# A minibinder against the ribonuclease VapC

The target is the bacterial ribonuclease VapC.

Target sequence: MIIDTSAIMAILRDEPDAPQLGEALTQAASVSISAATLVEACMAVEGRAGPPVRDRLERLLAAGRVEVVPFTAEHAAVAAEGWRRYGKGRHPAGLNLGDCFAYALARSRGEPLLFKGDDFSKTDVKAALQPHA

Starting binder sequence: MREVESRELREKGIEVRVTEDGSLVVIRFPDGGVMIVFDASPEMRREILDVLRRSRLNSEELKEEVRRIARRHRAEAERRR

Backbone model:
């Protein structure tokens, strides 16, 4: 399972859907994050609350046993193709730069993506959290 | 992490795990939902466990109550700085 910044932020902020995201995170056999996505998550966390909240991000990744995966040239090619197909201004999914990092890893591994919102649901990646089985 | 042993939690289908220092609390509810509570003080952890063990609230009401407890304790800690 691949995790996006949107799911991380929802859990850290105790949003109403955090329990469902926490279930998916803790029950998955394995969880991975792109190193590029991790930079985005660090910026989002520290930009709101500063350095003390950084420790919460690290604890969350540890609790989920999240592996950081290097962002490679092959991932960059997949991210660029994801933008061409689903990018903001090109497709209703409207993927931005950060979304393309998470998209690239999920697409490259054929793994479901854990996210919040509607953007990725309009792409060819599978959602890890589904409303109905 | 270690599991908190309780007859009441077991009967309700609630699982609670804590780190050795108690600062991270992971709660699994019978509906499958998982809450992760960061920076738990001993007082916060005790109050959360009391609500989980003794309340007749359903899983959704318990989740909301746990959020309320955690937010109150964090707000109190910030005011004492």
């Amino acid at each position: 399972m691949i995790i996006d910044t949107s799911a991380i932020m929802a859990i850290l902020r105790d949003e109403p859907d955090a329990p469902q995201l926490g279930e998916a995170l803790t029950q998955a056999a394995s969880v991975s994050i792109s190193a590029a996505t991790l930079v985005e998550a660090c910026m989002a966390v520290e930009g709101r609350a500063g350095p003390p909240v950084r420790d919460r991000l690290e604890r969350l990744l540890a609790a989920g046993r999240v592996e950081v995966v290097p962002f490679t040239a092959e991932h960059a090619a997949v991210a660029a193709e994801g933008w061409r197909r689903y990018g903001k201004g090109r497709h209703p999914a409207g993927l931005n730069l950060g979304d393309c990092f998470a998209y690239a890893l999920a697409r490259s591994r054929g793994e479901p993506l854990l996210f919040k919102g509607d953007d990725f649901s309009k792409t060819d990646v599978k959602a890890a959290l589904q409303p109905h089985a | 992490m270690r599991e908190v042993e309780s007859r009441e939690l077991r009967e309700k289908g609630i699982e609670v795990r804590v780190t050795e220092d108690g600062s991270l609390v992971v709660i699994r509810f019978p509906d499958g939902g998982v809450m992760i509570v960061f920076d738990a003080s001993p007082e916060m952890r005790r109050e959360i466990l009391d609500v989980l063990r003794r309340s007749r609230l359903n899983s959704e009401e318990l989740k909301e109550e746990v959020r309320r407890i955690a937010r109150r304790h964090r707000a109190e800690a910030e005011r004492r700085r």

All the structures and binding outcomes described here are computed predictions, and none comes from a measurement.

## The strand facing the target's Glu23, and the fold around it

The first variant carries G32H. In the starting design, which serves as the parent, Gly32 sits on the binder's third strand and only grazes the target's Glu23. The predicted effect is negative. No reliable bound arrangement emerges, so the histidine's contacts are unknown. Glycine takes up little room and allows backbone angles that other residues resist, and either property might matter here.

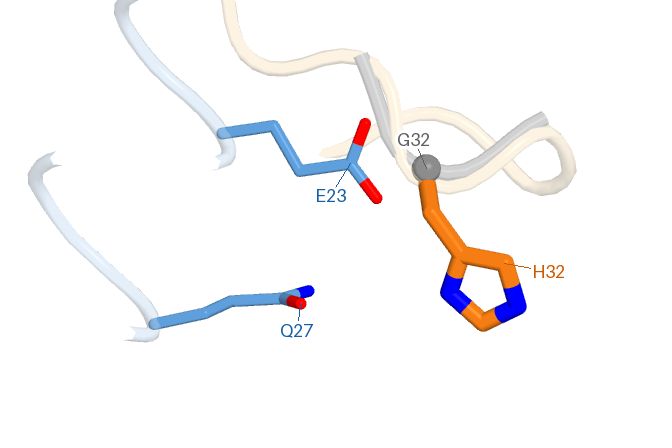
G32H is laid onto the parent's pose near the target's Glu23 and Gln27, with the old residue in gray, the new side chain in orange and target residues in blue. Here and below, any dashes link polar atoms that lie close in one sampled model; the text counts only contacts that most of the models share.

G33L changes the neighboring binder glycine, which lightly brushes the target's Pro19 and Glu23. This mutation is expected to reduce affinity, and the binder's placement becomes uncertain. A light contact need not mean an empty pocket: the backbone may pass too close to the target to leave room for leucine.

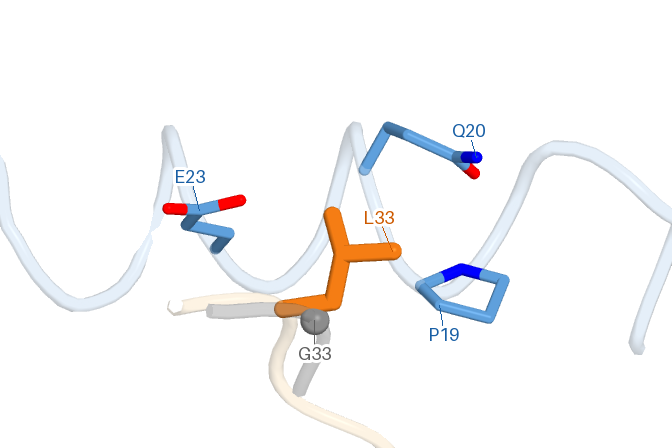
G33L is overlaid on the parent's pose beside the target's Pro19, Gln20 and Glu23.

The next variant pairs G32E with D39Y. Binder Gly32 lies at the edge of the target's Glu23, while Asp39, in the loop after the third strand, forms a salt bridge with the target's Arg56. The modelled interaction gets weaker, with no clear binding mode. Glutamate could be repelled by Glu23, and tyrosine removes the charge that paired with Arg56, but this variant cannot separate the two effects.

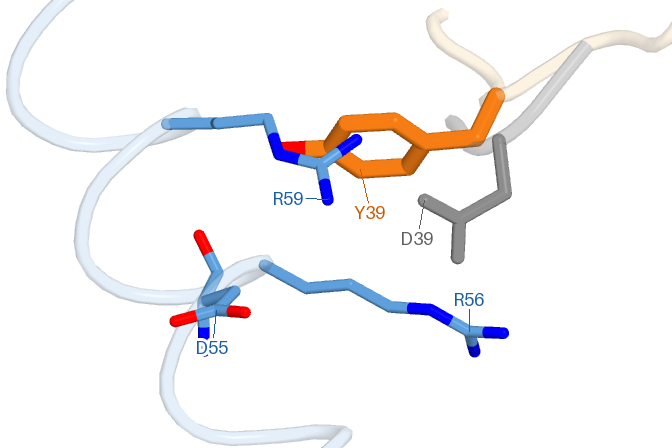
D39Y is superimposed on the parent's pose with the target's Asp55, Arg56 and Arg59.

L24V shortens a residue on the binder's second strand that has no consistent target contact in the parent. It is predicted to diminish binding. The complex is left poorly defined, and the parent's contacts do not explain why.

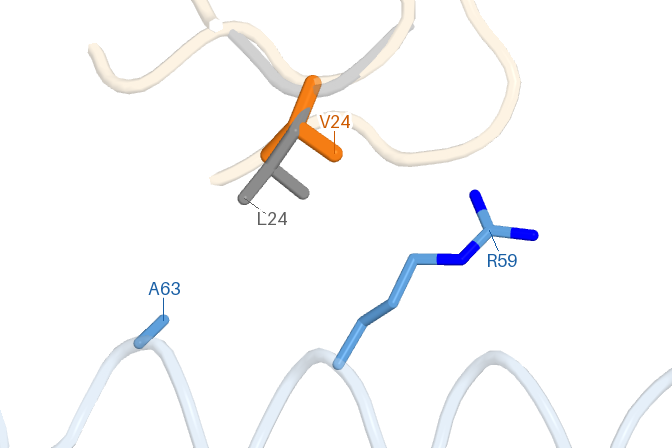
L24V is placed on the parent's pose near the target's Arg59 and Ala63.

On the binder's second helix, R45L replaces an arginine that makes no lasting contact with the target. The predicted effect on binding is negative, and the variant has no dependable pose. Any cause is probably indirect, perhaps through the effect of a lost charge on the binder's own fold.

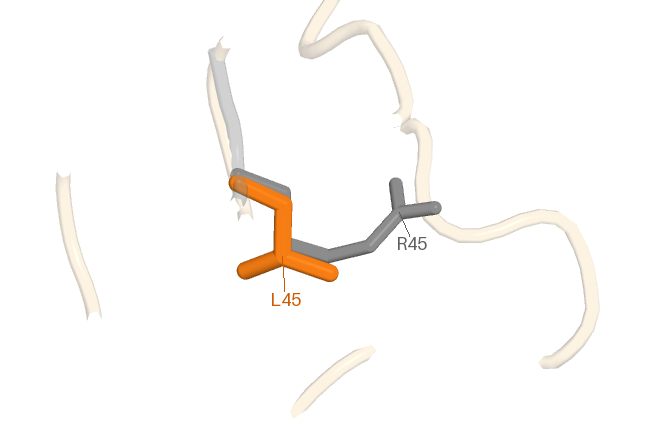
R45L is shown on the parent's pose, with no target residue near enough to draw.

G32K and I36N both alter the third strand, where Gly32 skims the target's Glu23 and Ile36 makes marginal contact with its Asp14 and Leu60. Together they are expected to reduce affinity. The new contacts cannot be assigned with confidence. Polar asparagine may be a poor neighbor for Leu60, and a lysine that could in principle attract Glu23 does not rescue the pair. The starting design remains the parent.

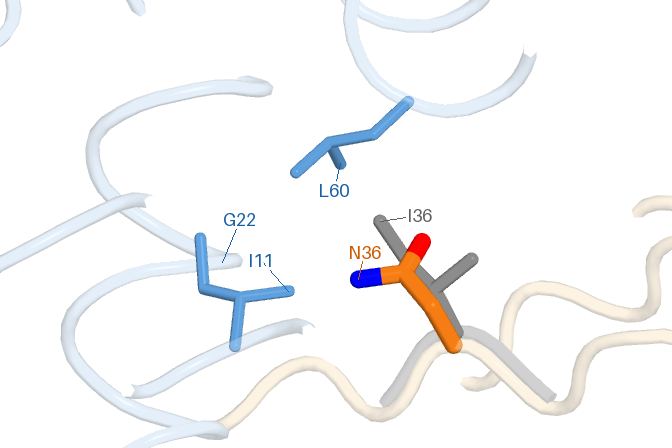
I36N appears with the target's Ile11, Gly22 and Leu60.

## The helix and strand around the target's Pro19

K63R exchanges one positive side chain for another on the binder's third helix, where Lys63 rests against the target's Pro19. The modelled interaction gets much stronger, and this variant becomes the parent. Arg63 rests on the same proline, so no new partner accounts for the gain. One plausible reading is that arginine's broad, flat guanidinium group covers the proline ring better than the narrow end of lysine does.

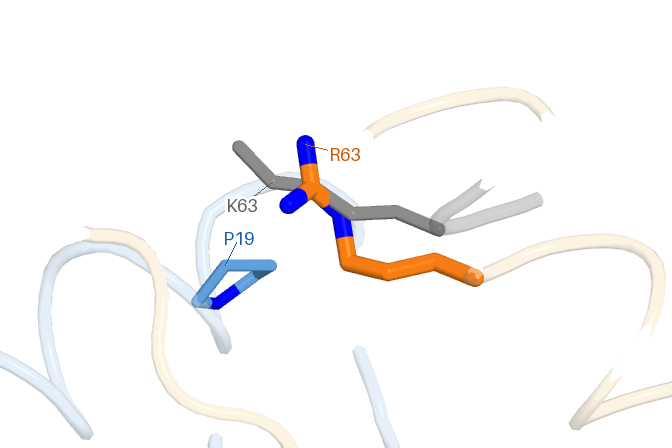
K63R is shown against the target's Pro19.

With Arg63 in place, a variant combines V34Y and D39Q. Binder Val34 makes a backbone-to-backbone hydrogen bond with the target's Pro19 and nestles against its Gly22 and Glu23, while binder Asp39 pairs with the target's Arg56. The predicted effect is strongly negative, and no convincing complex forms. Tyrosine may be too large to lie against the target helix, and neutral glutamine cannot keep a salt bridge. Either or both could be responsible.

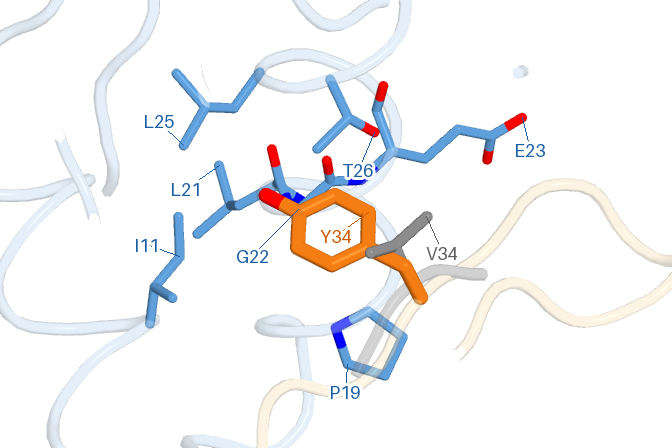
V34Y is laid onto the parent's pose among the target's Pro19, Gly22, Glu23, Leu25 and Thr26.

G32E now appears alone, at the binder glycine that just reaches the target's Glu23. It is expected to reduce affinity sharply, leaving the bound geometry unresolved. Repulsion between two glutamates is a tempting explanation, but variants with histidine or lysine here also lose ground, the latter alongside a second mutation. A need for glycine's small size or flexibility would fit all of them.

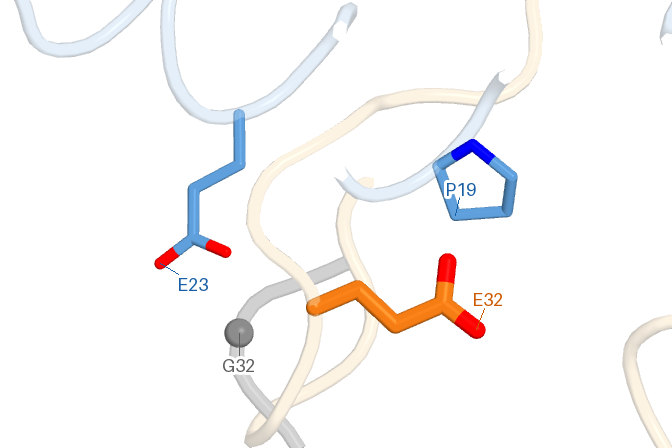
G32E is overlaid on the parent's pose next to the target's Pro19 and Glu23.

V34L adds one carbon to the binder valine that lies against the target's Gly22 and Glu23 and bonds through its backbone to Pro19. The modelled interaction becomes far weaker, and the binder has no settled position. Since both side chains are hydrophobic, shape is the likely issue. Leucine reaches farther and lacks the branch near the backbone that suits valine to a strand.

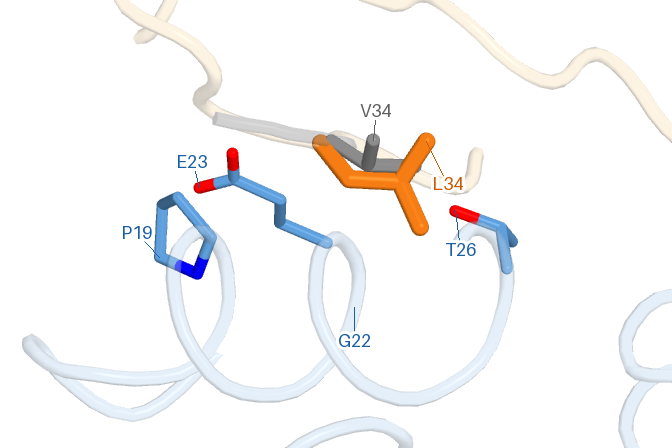
V34L is superimposed on the parent's pose with the target's Pro19, Gly22, Glu23 and Thr26.

Back on the third helix, R67W replaces an arginine that, in this parent, both leans on the target's Asp14 and forms a salt bridge with it. The mutation is predicted to diminish binding greatly. There is no trustworthy pose from which to read the tryptophan's contacts. Its large ring offers surface but no positive charge, which suggests that this acidic spot on a target loop favors a charged partner.

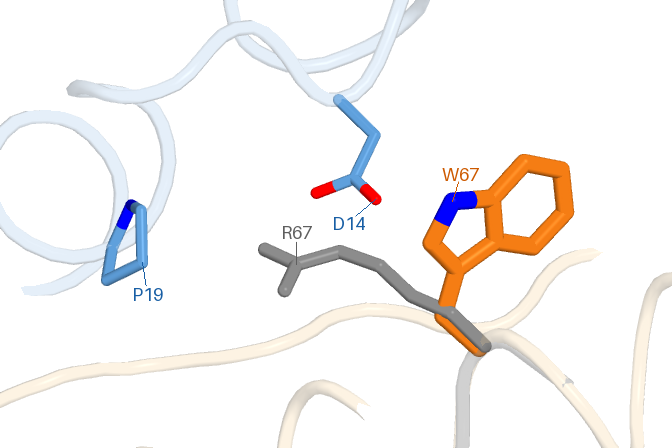
R67W is placed on the parent's pose beside the target's Asp14 and Pro19.

## From the target's Arg59 across to Pro19

S23K changes a binder loop residue, Ser23, that hydrogen-bonds to the target's Arg59. It is expected to enhance affinity, and Lys23 joins Arg63 in the parent. The lysine lies along Arg59 in place of the hydrogen bond, and binder Asp39 now sits close to the target's Asp55. Both pairings bring like charges together, so the contacts do not readily explain the gain. Possibly the contact between the long lysine and arginine chains outweighs their repulsion.

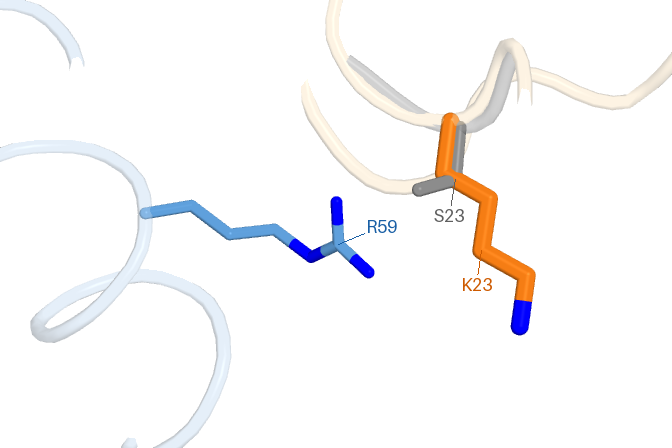
S23K is shown with the target's Arg59.

G33R puts a long, positive side chain on the third strand, where Gly33 has only glancing contact with the target's Pro19 and Glu23. The predicted effect is large and negative, with no well-defined complex. Although arginine could in principle pair with Glu23, both it and leucine are disfavored here. That points to limited space or a backbone requirement for glycine.

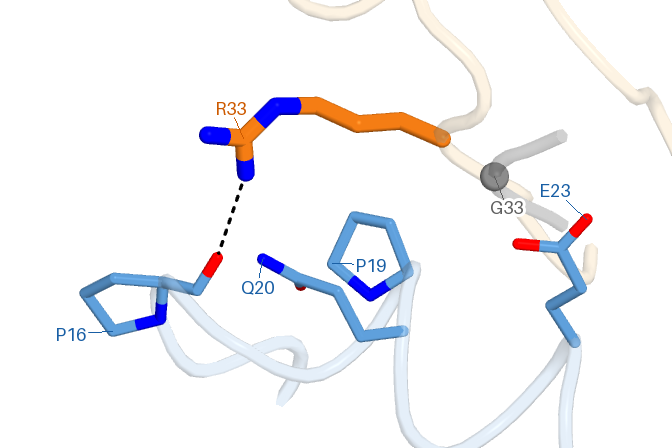
G33R appears among the target's Pro16, Pro19, Gln20 and Glu23.

R63V swaps the binder arginine that covers the target's Pro19 for a short, branched residue. The modelled interaction weakens greatly, and the docking becomes uncertain. Valine probably cannot reach as far toward the proline, and it is also less at home in a helix. Taken with the lysine comparison, this suggests that both length and a flat end group are useful here.

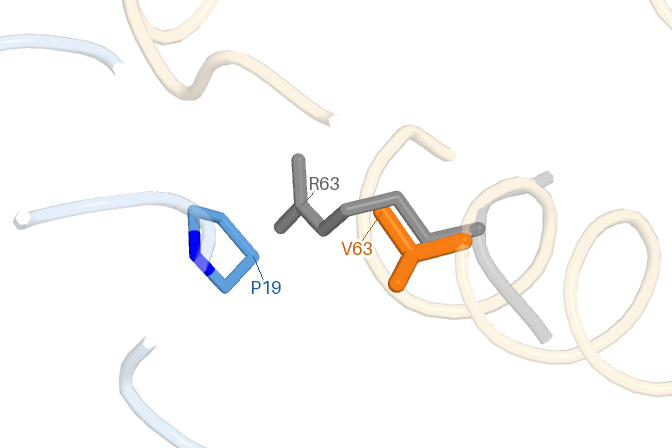
R63V is shown beside the target's Pro19.

K23Y and F38M come together in the next variant. Binder Lys23 lies along the target's Arg59, and Phe38, on the third strand, fits against its Leu12, Arg56 and Leu60. The pair is expected to reduce affinity severely, and neither new side chain can be placed reliably. Flexible methionine may fill the leucine-lined patch less well than an aromatic ring, but tyrosine in the loop could also be at fault.

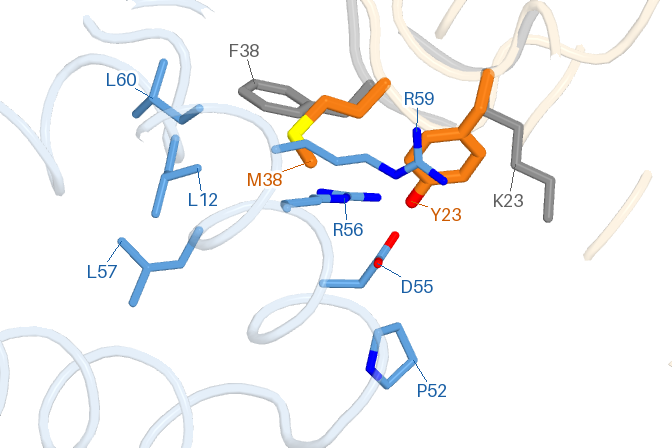
F38M and K23Y are laid onto the parent's pose near target residues including Leu12, Arg56, Arg59 and Leu60.

## The strand against the target's Gly22 and Leu60

V34T replaces one methyl group with a hydroxyl on binder Val34, which touches the target's Gly22 and Glu23 and shares a backbone hydrogen bond with its Pro19. The change is predicted to diminish binding. Thr34 keeps all those contacts and adds a hydrogen bond to Glu23, and binder Arg28 also comes to rest against that glutamate. Extra contacts need not be a net gain: the cost of stripping water from the hydroxyl may exceed what its new bond returns.

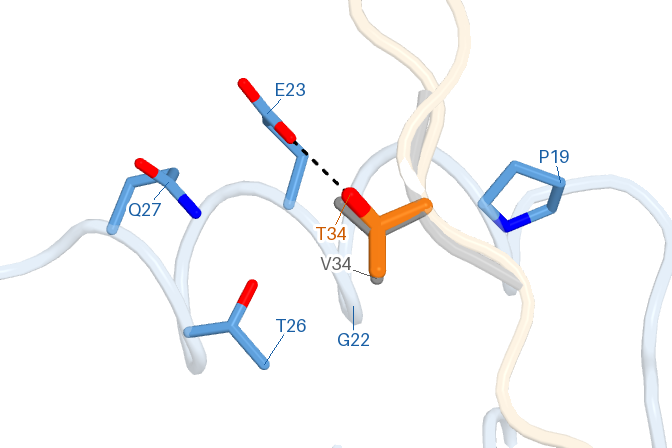
V34T is shown with the target's Pro19, Gly22, Glu23, Thr26 and Gln27.

V34A trims the same valine, the one facing the target's Gly22 and Glu23, to a single methyl group. The predicted effect is strongly negative, and a clear pose is lost. Alanine probably leaves too little side chain to meet the target helix. Of the replacements tried here, only threonine, which shares valine's shape, preserves a defined complex, so a close steric fit seems important.

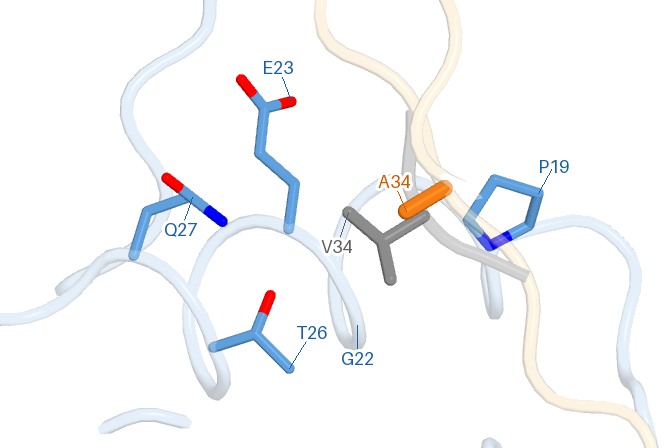
V34A is overlaid on the parent's pose with the target's Pro19, Gly22, Glu23, Thr26 and Gln27.

Another variant combines I36F and N58P. In this parent, binder Ile36 only brushes the target's Ile11 and Leu60, and Asn58 sits in a binder loop without a regular target partner. The combination is predicted to boost binding, and both mutations are kept. Phe36 now presses against Ile11 and Leu60, Pro58 still has no stable target contact, and binder Arg28 loses a hydrogen bond to the target's Gln27. The ring plausibly fills hydrophobic space that isoleucine leaves open, while proline may stiffen its loop. Neither is tested alone, so the credit belongs to the pair.

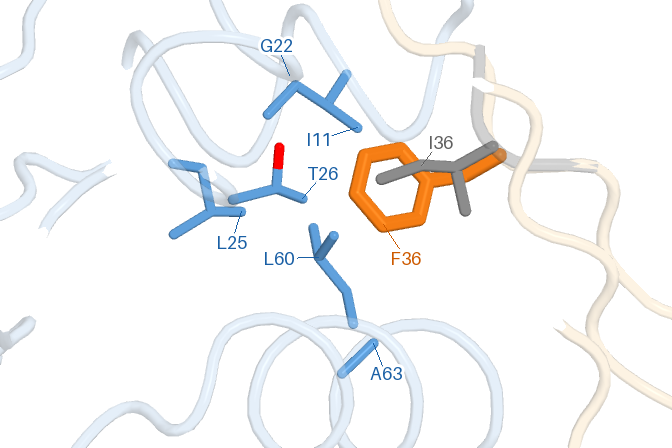
I36F appears among the target's Ile11, Gly22, Leu25, Thr26, Leu60 and Ala63.

## The whole interface

The best design in the series carries S23K, I36F, N58P and K63R. It is predicted to bind far better than the starting design, and its interface is modelled with confidence.

Final binder sequence: MREVESRELREKGIEVRVTEDGKLVVIRFPDGGVMFVFDASPEMRREILDVLRRSRLPSEELREEVRRIARRHRAEAERRR

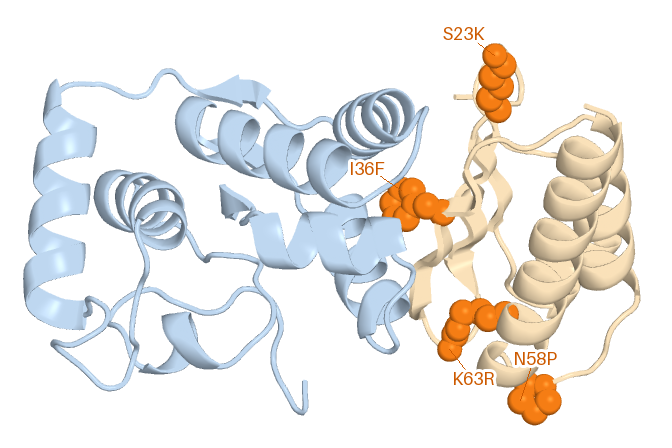
The final complex is shown with the target in pale blue, the binder in pale orange and the side chains that differ from the start as orange spheres.

The predictions favor a binder whose third strand presents closely fitted hydrophobic side chains to the target's helices. Val34 holds a backbone hydrogen bond to the target's Pro19 and sits against Gly22 and Glu23, where longer, shorter and more polar replacements all fare worse. Phe36 meets the target's Ile11 and Leu60, and Phe38 meets its Leu12, Arg56 and Leu60. Aromatic rings appear to suit both positions, though the evidence for each comes from paired mutations.

Around that core, the predictions favor long or charged side chains. On the binder's third helix, arginine is preferred at position 63 over the target's Pro19 and at position 67 against its Asp14. In the binder's loops, lysine is preferred to serine at position 23, beside the target's Arg59. Binder Asp21 and Asp39 form salt bridges with the target's Arg59 and Arg56 respectively, although neither bridge is tested in isolation.

The changes to avoid, by these predictions, are adding side chains at binder Gly32 or Gly33, altering the size or polarity of Val34, and trading Arg63 or Arg67 for hydrophobic residues. Binder Leu24, which lies against the target's Arg59 in the final design, and Arg45, away from the interface, are also better kept than replaced by the residues tried.